# Binding a leucine patch on 5-hydroxyisourate hydrolase

How can a small protein cover exposed leucines while satisfying the arginines, histidine and hydroxyl groups beside them? This site on an actinomycete 5-hydroxyisourate hydrolase poses that problem for an 87-residue minibinder.

Target sequence: MTDSLVDSPRLAAIAGPTTSLTTHILDLALGRPAVGVEIRLERHDPPDWSLVCTGVTGSDGRITTWSAPVGPGTYRLVADSGAYFEATSRPTFYPEITIQIRLESLPHYHVPILLSPYSYSTYLGS

Starting binder: GLLRRFRMIIRIYRAEVDDLDNPVLIKEIEVDQESYFKEIIKSLKHIYGFDSDTSEFEADPDDSFWGDPNGDPNAPYKFKLQYENLN

Here is the predicted structure of the unmutated complex.
């Protein structure tokens, strides 16, 4: 039941519970980090997905800090693999890659992505 | 010496447990920086189930490592990691 004693809601930005989420993209066709890959982090708010923030992999192929808090929930990482391969004139099967994950009780989650133009792998890292 | 370029090739094979002498190449990656090689090998060990607690610190370039698919030691096949200096 909504609080009937308050007028229009005063929305306060609250820091929810936090967990650390990092990712690392390695380009296995070139044998190096995949630099400059844009990744959307989205949270599942049924029936929809809400954008949490966007990150770009650094010179080491990593995103270690997101511009918004990350807490427990179902998320997806949507990596713009198509633009990445296009920047080096390589065709790819993947216009983008979507990886749905559950962030639960662990204080930290690491999600490496081993990326090639026509295949990829991912796993729960440490 | 100091002007030598780092050049390694990483190979992943699959072999049936009852025919380990006949592996089939499934992946080949050329790497030209040592830091990239180390990070790729770390990730491949996770994906292909290579034991990180074995002699990897003292690995001879001519050595190879076996791994359990999905960490399952009862799988009917194994993965084999091998790497070779291209210089």
């Amino acid at each position: 039941m909504t609080d009937s004693l308050v007028d229009s809601p005063r929305l306060a930005a609250i820091a929810g519970p936090t967990t650390s989420l990092t990712t690392h993209i390695l380009d296995l066709a070139l044998g190096r980090p995949a630099v400059g890959v844009e990744i959307r982090l989205e949270r599942h708010d049924p029936p929809d997905w809400s954008l949490v923030c966007t990150g770009v992999t650094g010179s080491d192929g990593r995103i270690t800090t997101w511009s918004a808090p990350v807490g427990p929930g179902t998320y997806r990482l949507v990596a713009d693999s198509g633009a990445y391969f296009e920047a080096t004139s390589r065709p790819t099967f993947y216009p983008e890659i979507t990886i749905q994950i559950r962030l639960e009780s662990l204080p930290h989650y690491h999600v490496p992505i081993l990326l090639s133009p026509y295949s990829y792998s991912t796993y729960l890292g440490s | 010496g100091l002007l030598r370029r780092f050049r390694m090739i990483i190979r992943i094979y699959r072999a049936e447990v009852d025919d380990l002498d006949n592996p089939v190449l499934i992946k080949e990656i050329e790497v030209d920086q040592e830091s990239y090689f180390k990070e790729i090998i770390k990730s491949l060990k996770h994906i292909y189930g290579f034991d990180s607690d074995t002699s990897e610190f003292e690995a001879d370039p001519d050595d190879s490592f076996w791994g359990d698919p999905n960490g399952d030691p009862n799988a009917p096949y194994k993965f084999k990691l091998q790497y070779e200096n291209l210089n």

All structures and binding effects here are computed, and none has been tested experimentally. Residues belong to the binder unless marked as the target's. Each round modifies the best design so far and is compared with it; replacements carry forward only where stated.

## The first helix and second strand

Round 1. Is binding likely improved, impaired or maintained by changing glutamate 30 to leucine, isoleucine 40 to glutamine, leucine 44 to valine and isoleucine 47 to phenylalanine?

Result: Likely greatly impaired, with no reliable pose. Ile40, on the first helix, originally covers target Leu26, Leu28 and Gly31. Burying a polar amide there is probably costly, though the other replacements may contribute.

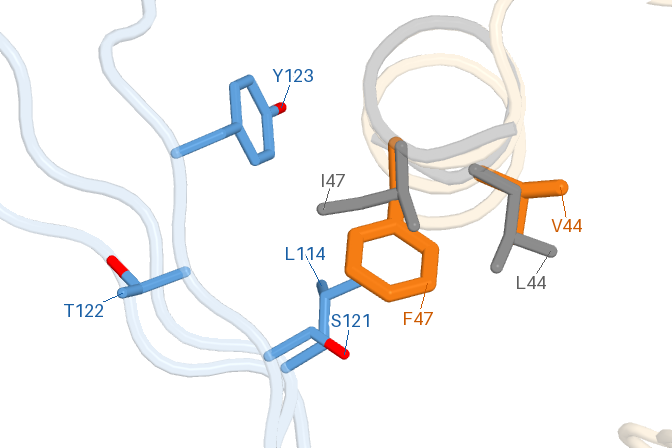
Phe47 and Val44, overlaid on the earlier pose, near target Leu114, Ser121 and Tyr123, with old side chains gray, new ones orange and target residues blue. Only one of the repeated predictions is pictured each time, with dashes for its possible hydrogen bonds; the discussion ignores those that don't recur across predictions.

Round 2. Does changing lysine 27 to alanine, aspartate 32 to arginine, tyrosine 36 to asparagine and glutamate 39 to asparagine make a better binder?

Result: No, a far worse one is predicted, and its placement is uncertain. Asp32 and Glu39 previously pair with target Arg32 and Arg62, respectively. Removing both acids and adding an arginine plausibly turns attraction into repulsion.

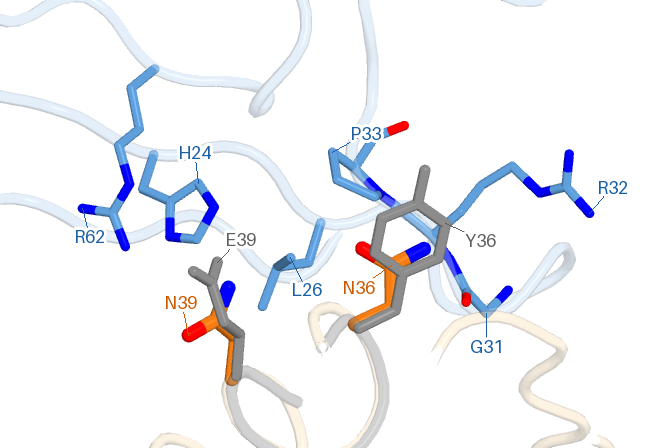
Asn36 and Asn39, overlaid on the earlier pose, near target His24, Arg32, Pro33 and Arg62.

Round 3. Is the variant with lysine 27 to glutamine, tyrosine 36 to aspartate and serine 43 to aspartate predicted to bind better?

Result: No, predicted much worse, without a convincing complex. Ser43 originally touches target Leu114 and hydrogen-bonds to target Tyr123, where a carboxylate may be costly to bury. Tyr36's ring, which rests against target Arg32 and Pro33, also disappears.

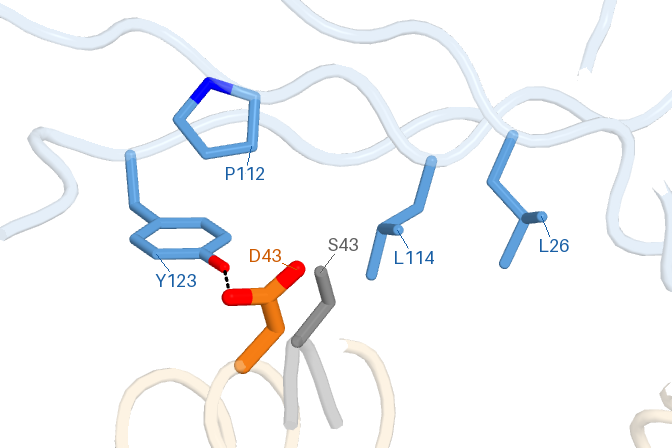
Asp43 near target Leu26, Leu114 and Tyr123.

Round 4. What is the likely effect of glutamate 30 to lysine, lysine 45 to valine, histidine 46 to glutamate and isoleucine 47 to leucine?

Result: Binding likely improves, and all four carry forward. Whereas His46 only rests against target Tyr123, Glu46 also hydrogen-bonds to target Tyr123 and Ser126. A carboxylate accepts hydrogen bonds well, which may explain the gain, although no replacement is isolated. Leu47 retains target Ser121 and Tyr123 but leaves target Leu114.

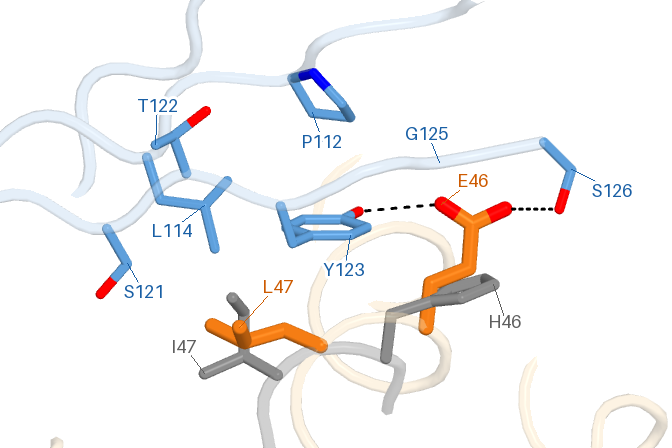
Leu47 and Glu46 near target Leu114, Ser121, Tyr123 and Ser126.

Round 5. Does changing isoleucine 29 to glutamine, valine 31 to alanine and isoleucine 40 to valine make a better binder?

Result: No, a much worse one is expected. Gln29, on the second strand, adds a hydrogen bond to target Leu28's backbone. However, Val40 reaches only target Leu26, and Ala31 loses a marginal contact with target Gly31. The thinner packing apparently outweighs the new bond.

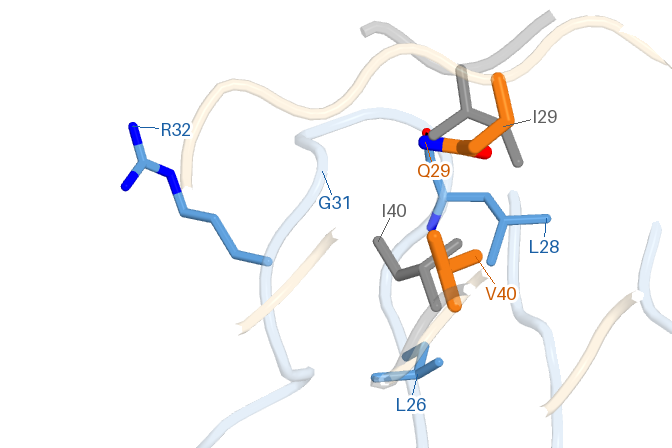
Val40 and Gln29 near target Leu26, Leu28 and Gly31.

## Along the helix face

Round 6. Is the variant with lysine 27 to arginine, tyrosine 36 to aspartate, glutamate 39 to leucine and glutamate 46 to asparagine predicted to bind better?

Result: No, predicted far worse, with no dependable pose. Leucine cannot keep Glu39's salt bridge to target Arg62, and aspartate lacks Tyr36's broad packing surface, so several anchors probably weaken together.

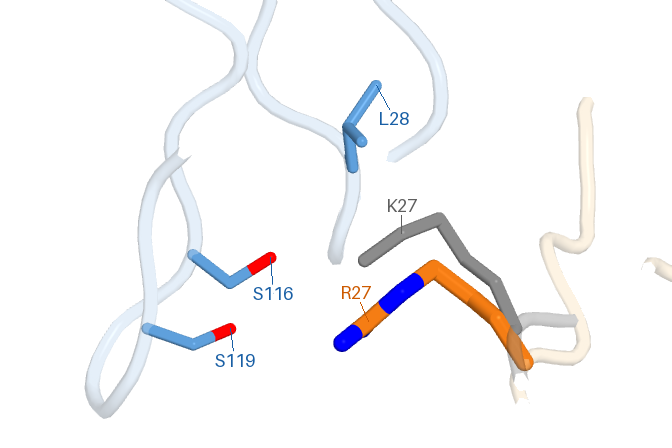
Arg27, overlaid on the earlier pose, near target Leu28, Ser116 and Ser119.

Round 7. Is binding likely improved, impaired or maintained by tyrosine 36 to aspartate, glutamate 39 to threonine and serine 43 to proline?

Result: Likely severely impaired. The binder moves: Thr39 has no stable partner, and Pro43 meets target Val56, Thr57 and Gly58. Proline lacks a backbone amide hydrogen and may distort the helix, compounding the lost ring and salt bridge.

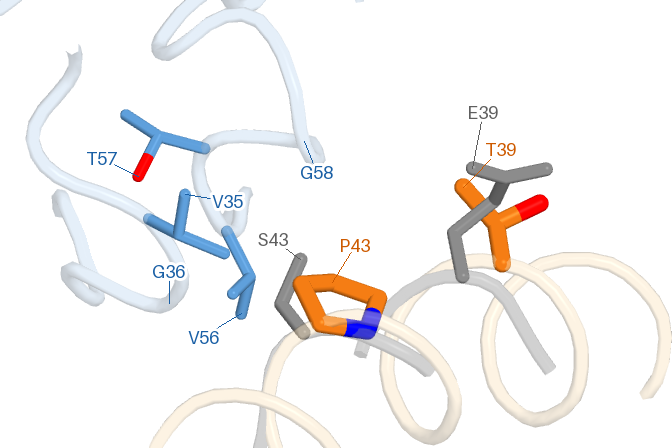
Pro43 and Thr39, with the old binder overlaid on the new pose, and target Val56, Thr57 and Gly58.

Round 8. Does changing tyrosine 36 to asparagine, isoleucine 40 to leucine and leucine 47 to tyrosine make a better binder?

Result: No, a worse one is predicted. Tyr47 reaches target Leu114 and hydrogen-bonds to target Ser121, but Asn36 loses target Gly31, Leu40 loses target Leu28, and Ser43 leaves target Leu114. Poorer packing along the helix may outweigh Tyr47's additions.

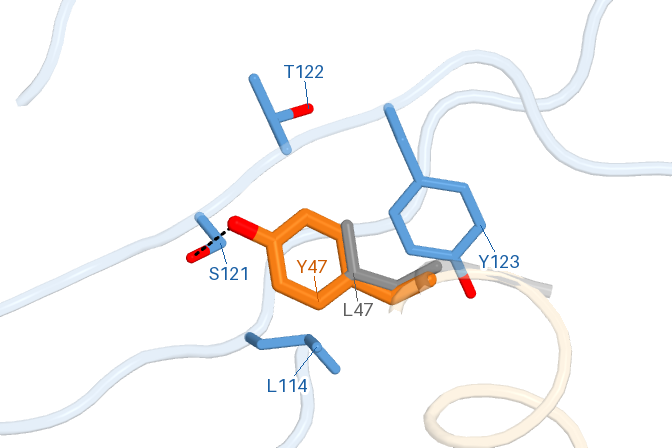
Tyr47 near target Leu114, Ser121 and Tyr123.

## Around target Arg62 and Tyr123

Round 9. Is the variant with lysine 27 to glutamine, glutamate 39 to aspartate and phenylalanine 57 to isoleucine predicted to bind better?

Result: Yes, predicted better, and all three carry forward. Asp39 preserves the contact with target His24 and the salt bridge to target Arg62. Gln27 loosens against target Leu28, and position 57 lies off the interface. The contacts do not explain the gain, though a shorter acid may cost less to immobilize.

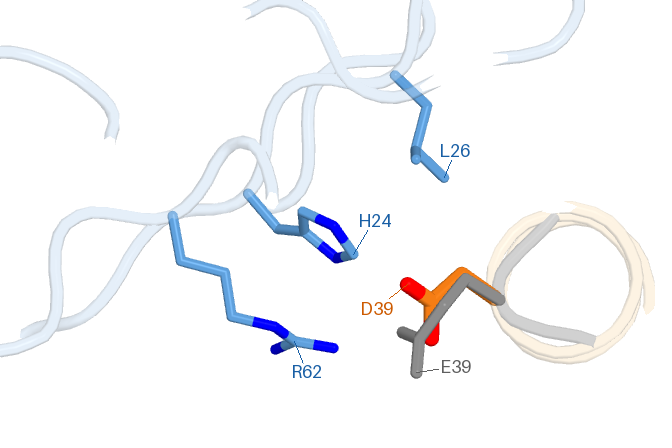
Asp39 near target His24, Leu26 and Arg62.

Round 10. How is binding likely to respond to valine 31 to alanine, aspartate 39 to glutamate and glutamate 46 to asparagine?

Result: It likely falls sharply. Glu39 keeps the salt bridge, but Asn46 loses the hydrogen bonds to target Tyr123 and Ser126, and Ile40 leaves target Leu26. Since earlier designs tolerate Glu39, these losses seem the likelier cause.

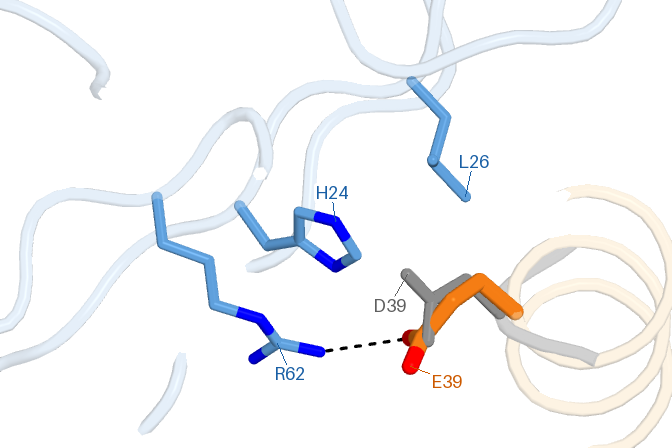
Glu39 near target His24, Leu26 and Arg62.

Round 11. Does changing aspartate 32 to threonine, aspartate 39 to glycine and leucine 47 to valine make a better binder?

Result: No, a far worse one is expected, with no clear placement. Target Arg32 and Arg62 lose their acidic partners, and glycine tends to destabilize helices. Valine may also be too short to replace Leu47, which by now spans target Leu114, Ser121 and Tyr123.

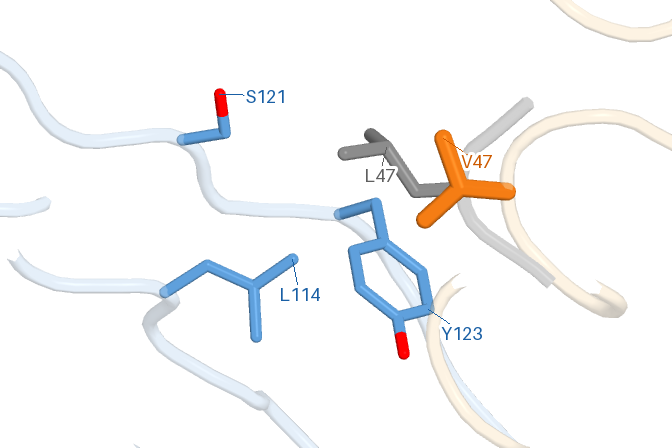
Val47, overlaid on the earlier pose, near target Leu114, Ser121 and Tyr123.

Round 12. Is the variant with glutamate 28 to aspartate, lysine 42 to leucine and serine 43 to threonine predicted to bind better?

Result: No, predicted worse. Thr43 adds packing against target Leu26 and Tyr123, while Leu47 loses target Ser121 and position 42 stops brushing target Ser126. These mixed changes give no clear explanation, though branched threonine may suit the helix less well.

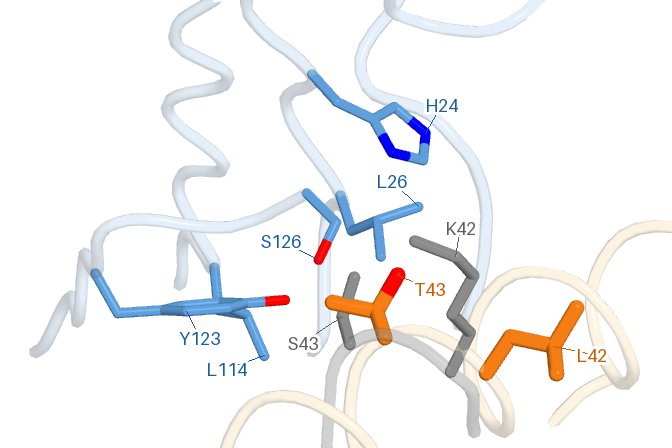
Thr43 and Leu42 with target Leu26, Leu114, Tyr123 and Ser126.

## The target's Leu26 to Pro33 stretch and its surroundings

Round 13. Is binding likely improved, impaired or maintained by isoleucine 29 to glutamate, valine 31 to alanine and tyrosine 36 to leucine?

Result: Likely greatly impaired, and no trustworthy complex emerges. Ile29 previously lies against target Leu28, probably a poor neighbor for a charge. Leucine also lacks the flat face that Tyr36 offers target Arg32 and Pro33.

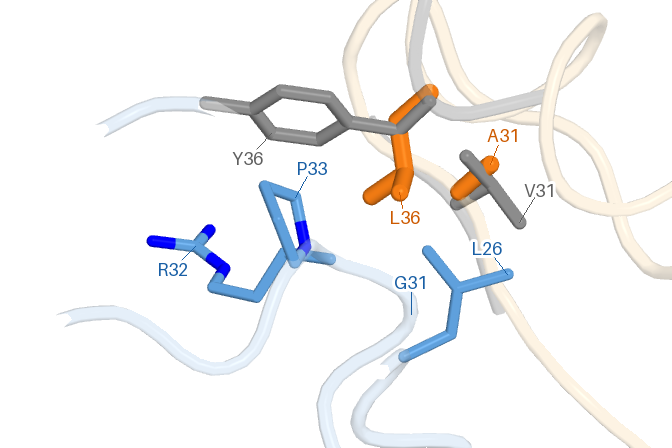
Leu36 and Ala31, overlaid on the earlier pose, near target Gly31, Arg32 and Pro33.

Round 14. Does changing glutamine 27 to arginine, lysine 30 to arginine and isoleucine 40 to glutamine make a better binder?

Result: No, a much worse one is predicted, its pose unresolved. Gln27 and Lys30 only graze the target, whereas Ile40 covers target Leu26 and Gly31. As in round 1, polarity at position 40 is the leading suspect.

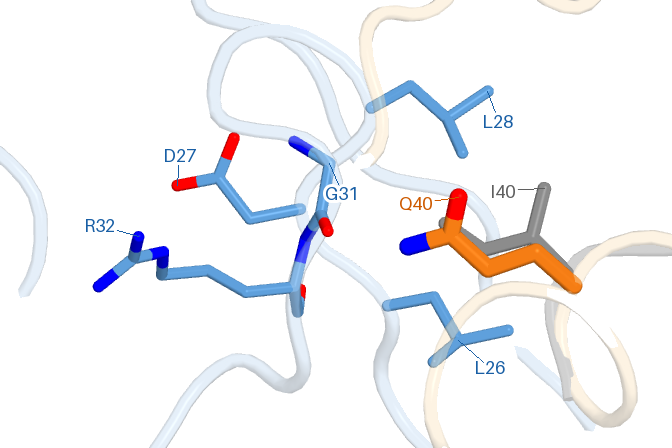
Gln40, overlaid on the earlier pose, near target Leu26, Leu28 and Gly31.

Round 15. Is the variant with aspartate 32 to serine, glutamate 46 to arginine and leucine 47 to phenylalanine predicted to bind better?

Result: No, predicted far worse, with no reliable placement. Arginine puts a positive hydrogen-bond donor where Glu46 engages target Tyr123 and Ser126, a plausible mismatch. Bulk at position 47 is a weaker explanation, since tyrosine fits there in round 8.

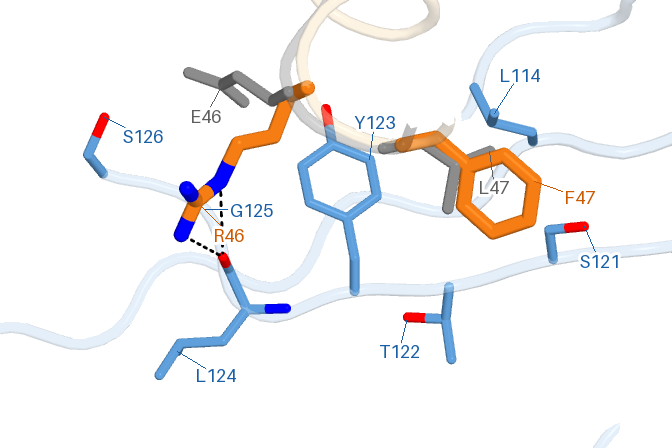
Phe47 and Arg46 near target Leu114, Tyr123 and Ser126.

Round 16. What is the likely effect of tyrosine 36 to tryptophan, lysine 42 to tyrosine and glutamate 58 to isoleucine?

Result: Binding likely improves, and all three carry forward. Trp36 leaves target Gly31, but its larger ring may cover target Arg32 and Pro33 better. Glu46 gains contact with target Gly125 and a hydrogen bond to target Ser126's backbone, while Asp32 loses its salt bridge. Tyr42 merely brushes the target and Ile58 has no lasting contact, yet either could contribute.

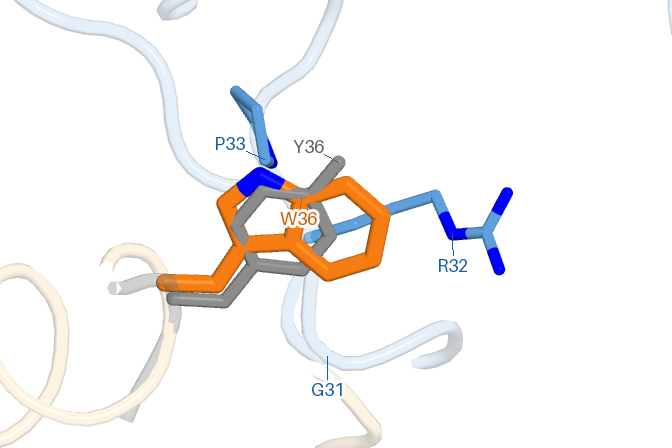
Trp36 near target Gly31, Arg32 and Pro33.

Round 17. Does changing lysine 30 to leucine, aspartate 39 to valine and leucine 44 to phenylalanine make a better binder?

Result: No, a far worse one is expected, without a credible pose. Valine cannot replace Asp39's charge beside target Arg62. Phenylalanine may also crowd the space where Leu44 just reaches target Leu114.

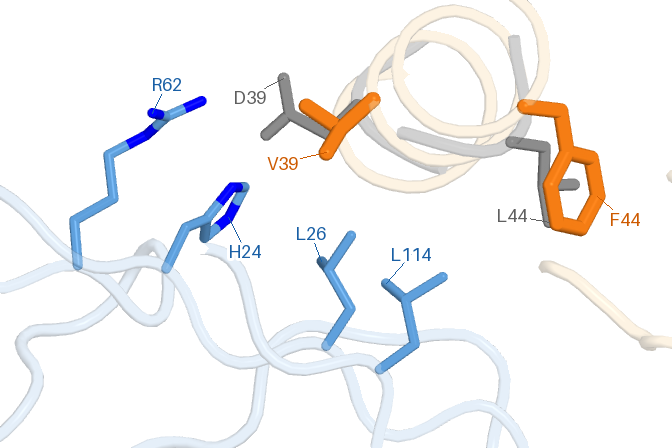
Val39 and Phe44, overlaid on the earlier pose, near target His24, Arg62 and Leu114.

## The whole interface

The best design overall comes from round 16, includes the replacements from rounds 4 and 9, and has a confidently modeled interface. It is predicted to bind far better than the starting binder.

Final sequence: GLLRRFRMIIRIYRAEVDDLDNPVLIQEIKVDQESWFKDIIYSLVELYGFDSDTSEIIADPDDSFWGDPNGDPNAPYKFKLQYENLN

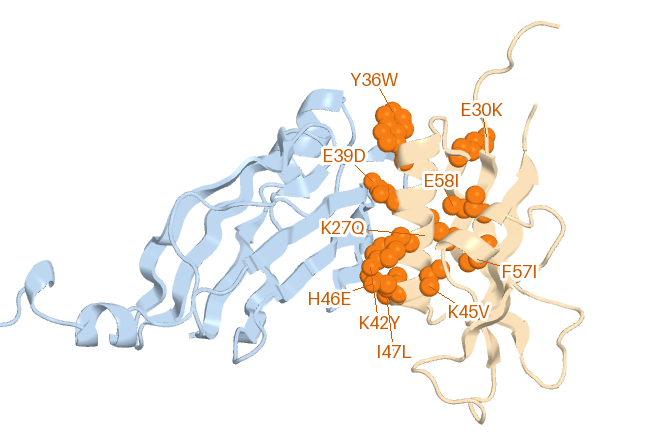
The final complex, with the target pale blue, the binder pale orange and side chains that differ from the start as orange spheres.

Because replacements come in groups, individual preferences remain inferences. The predictions favor a nonpolar center: Ile40 over target Leu26 and Gly31, Ile29 and Val31 against target Leu28 and Gly31, and Leu47 across target Leu114, Ser121 and Tyr123, with small Ser43 alongside. Around it they favor a large aromatic at 36 against target Arg32 and Pro33, an acid at 39 for target Arg62, and glutamate at 46 for target Tyr123 and Ser126. Asp32's salt bridge appears dispensable.

They disfavor combinations that put polar groups at 29 or 40, shrink 31 or 40, remove the ring at 36 or the acids at 39 and 46, or place charge, branching or proline at 43.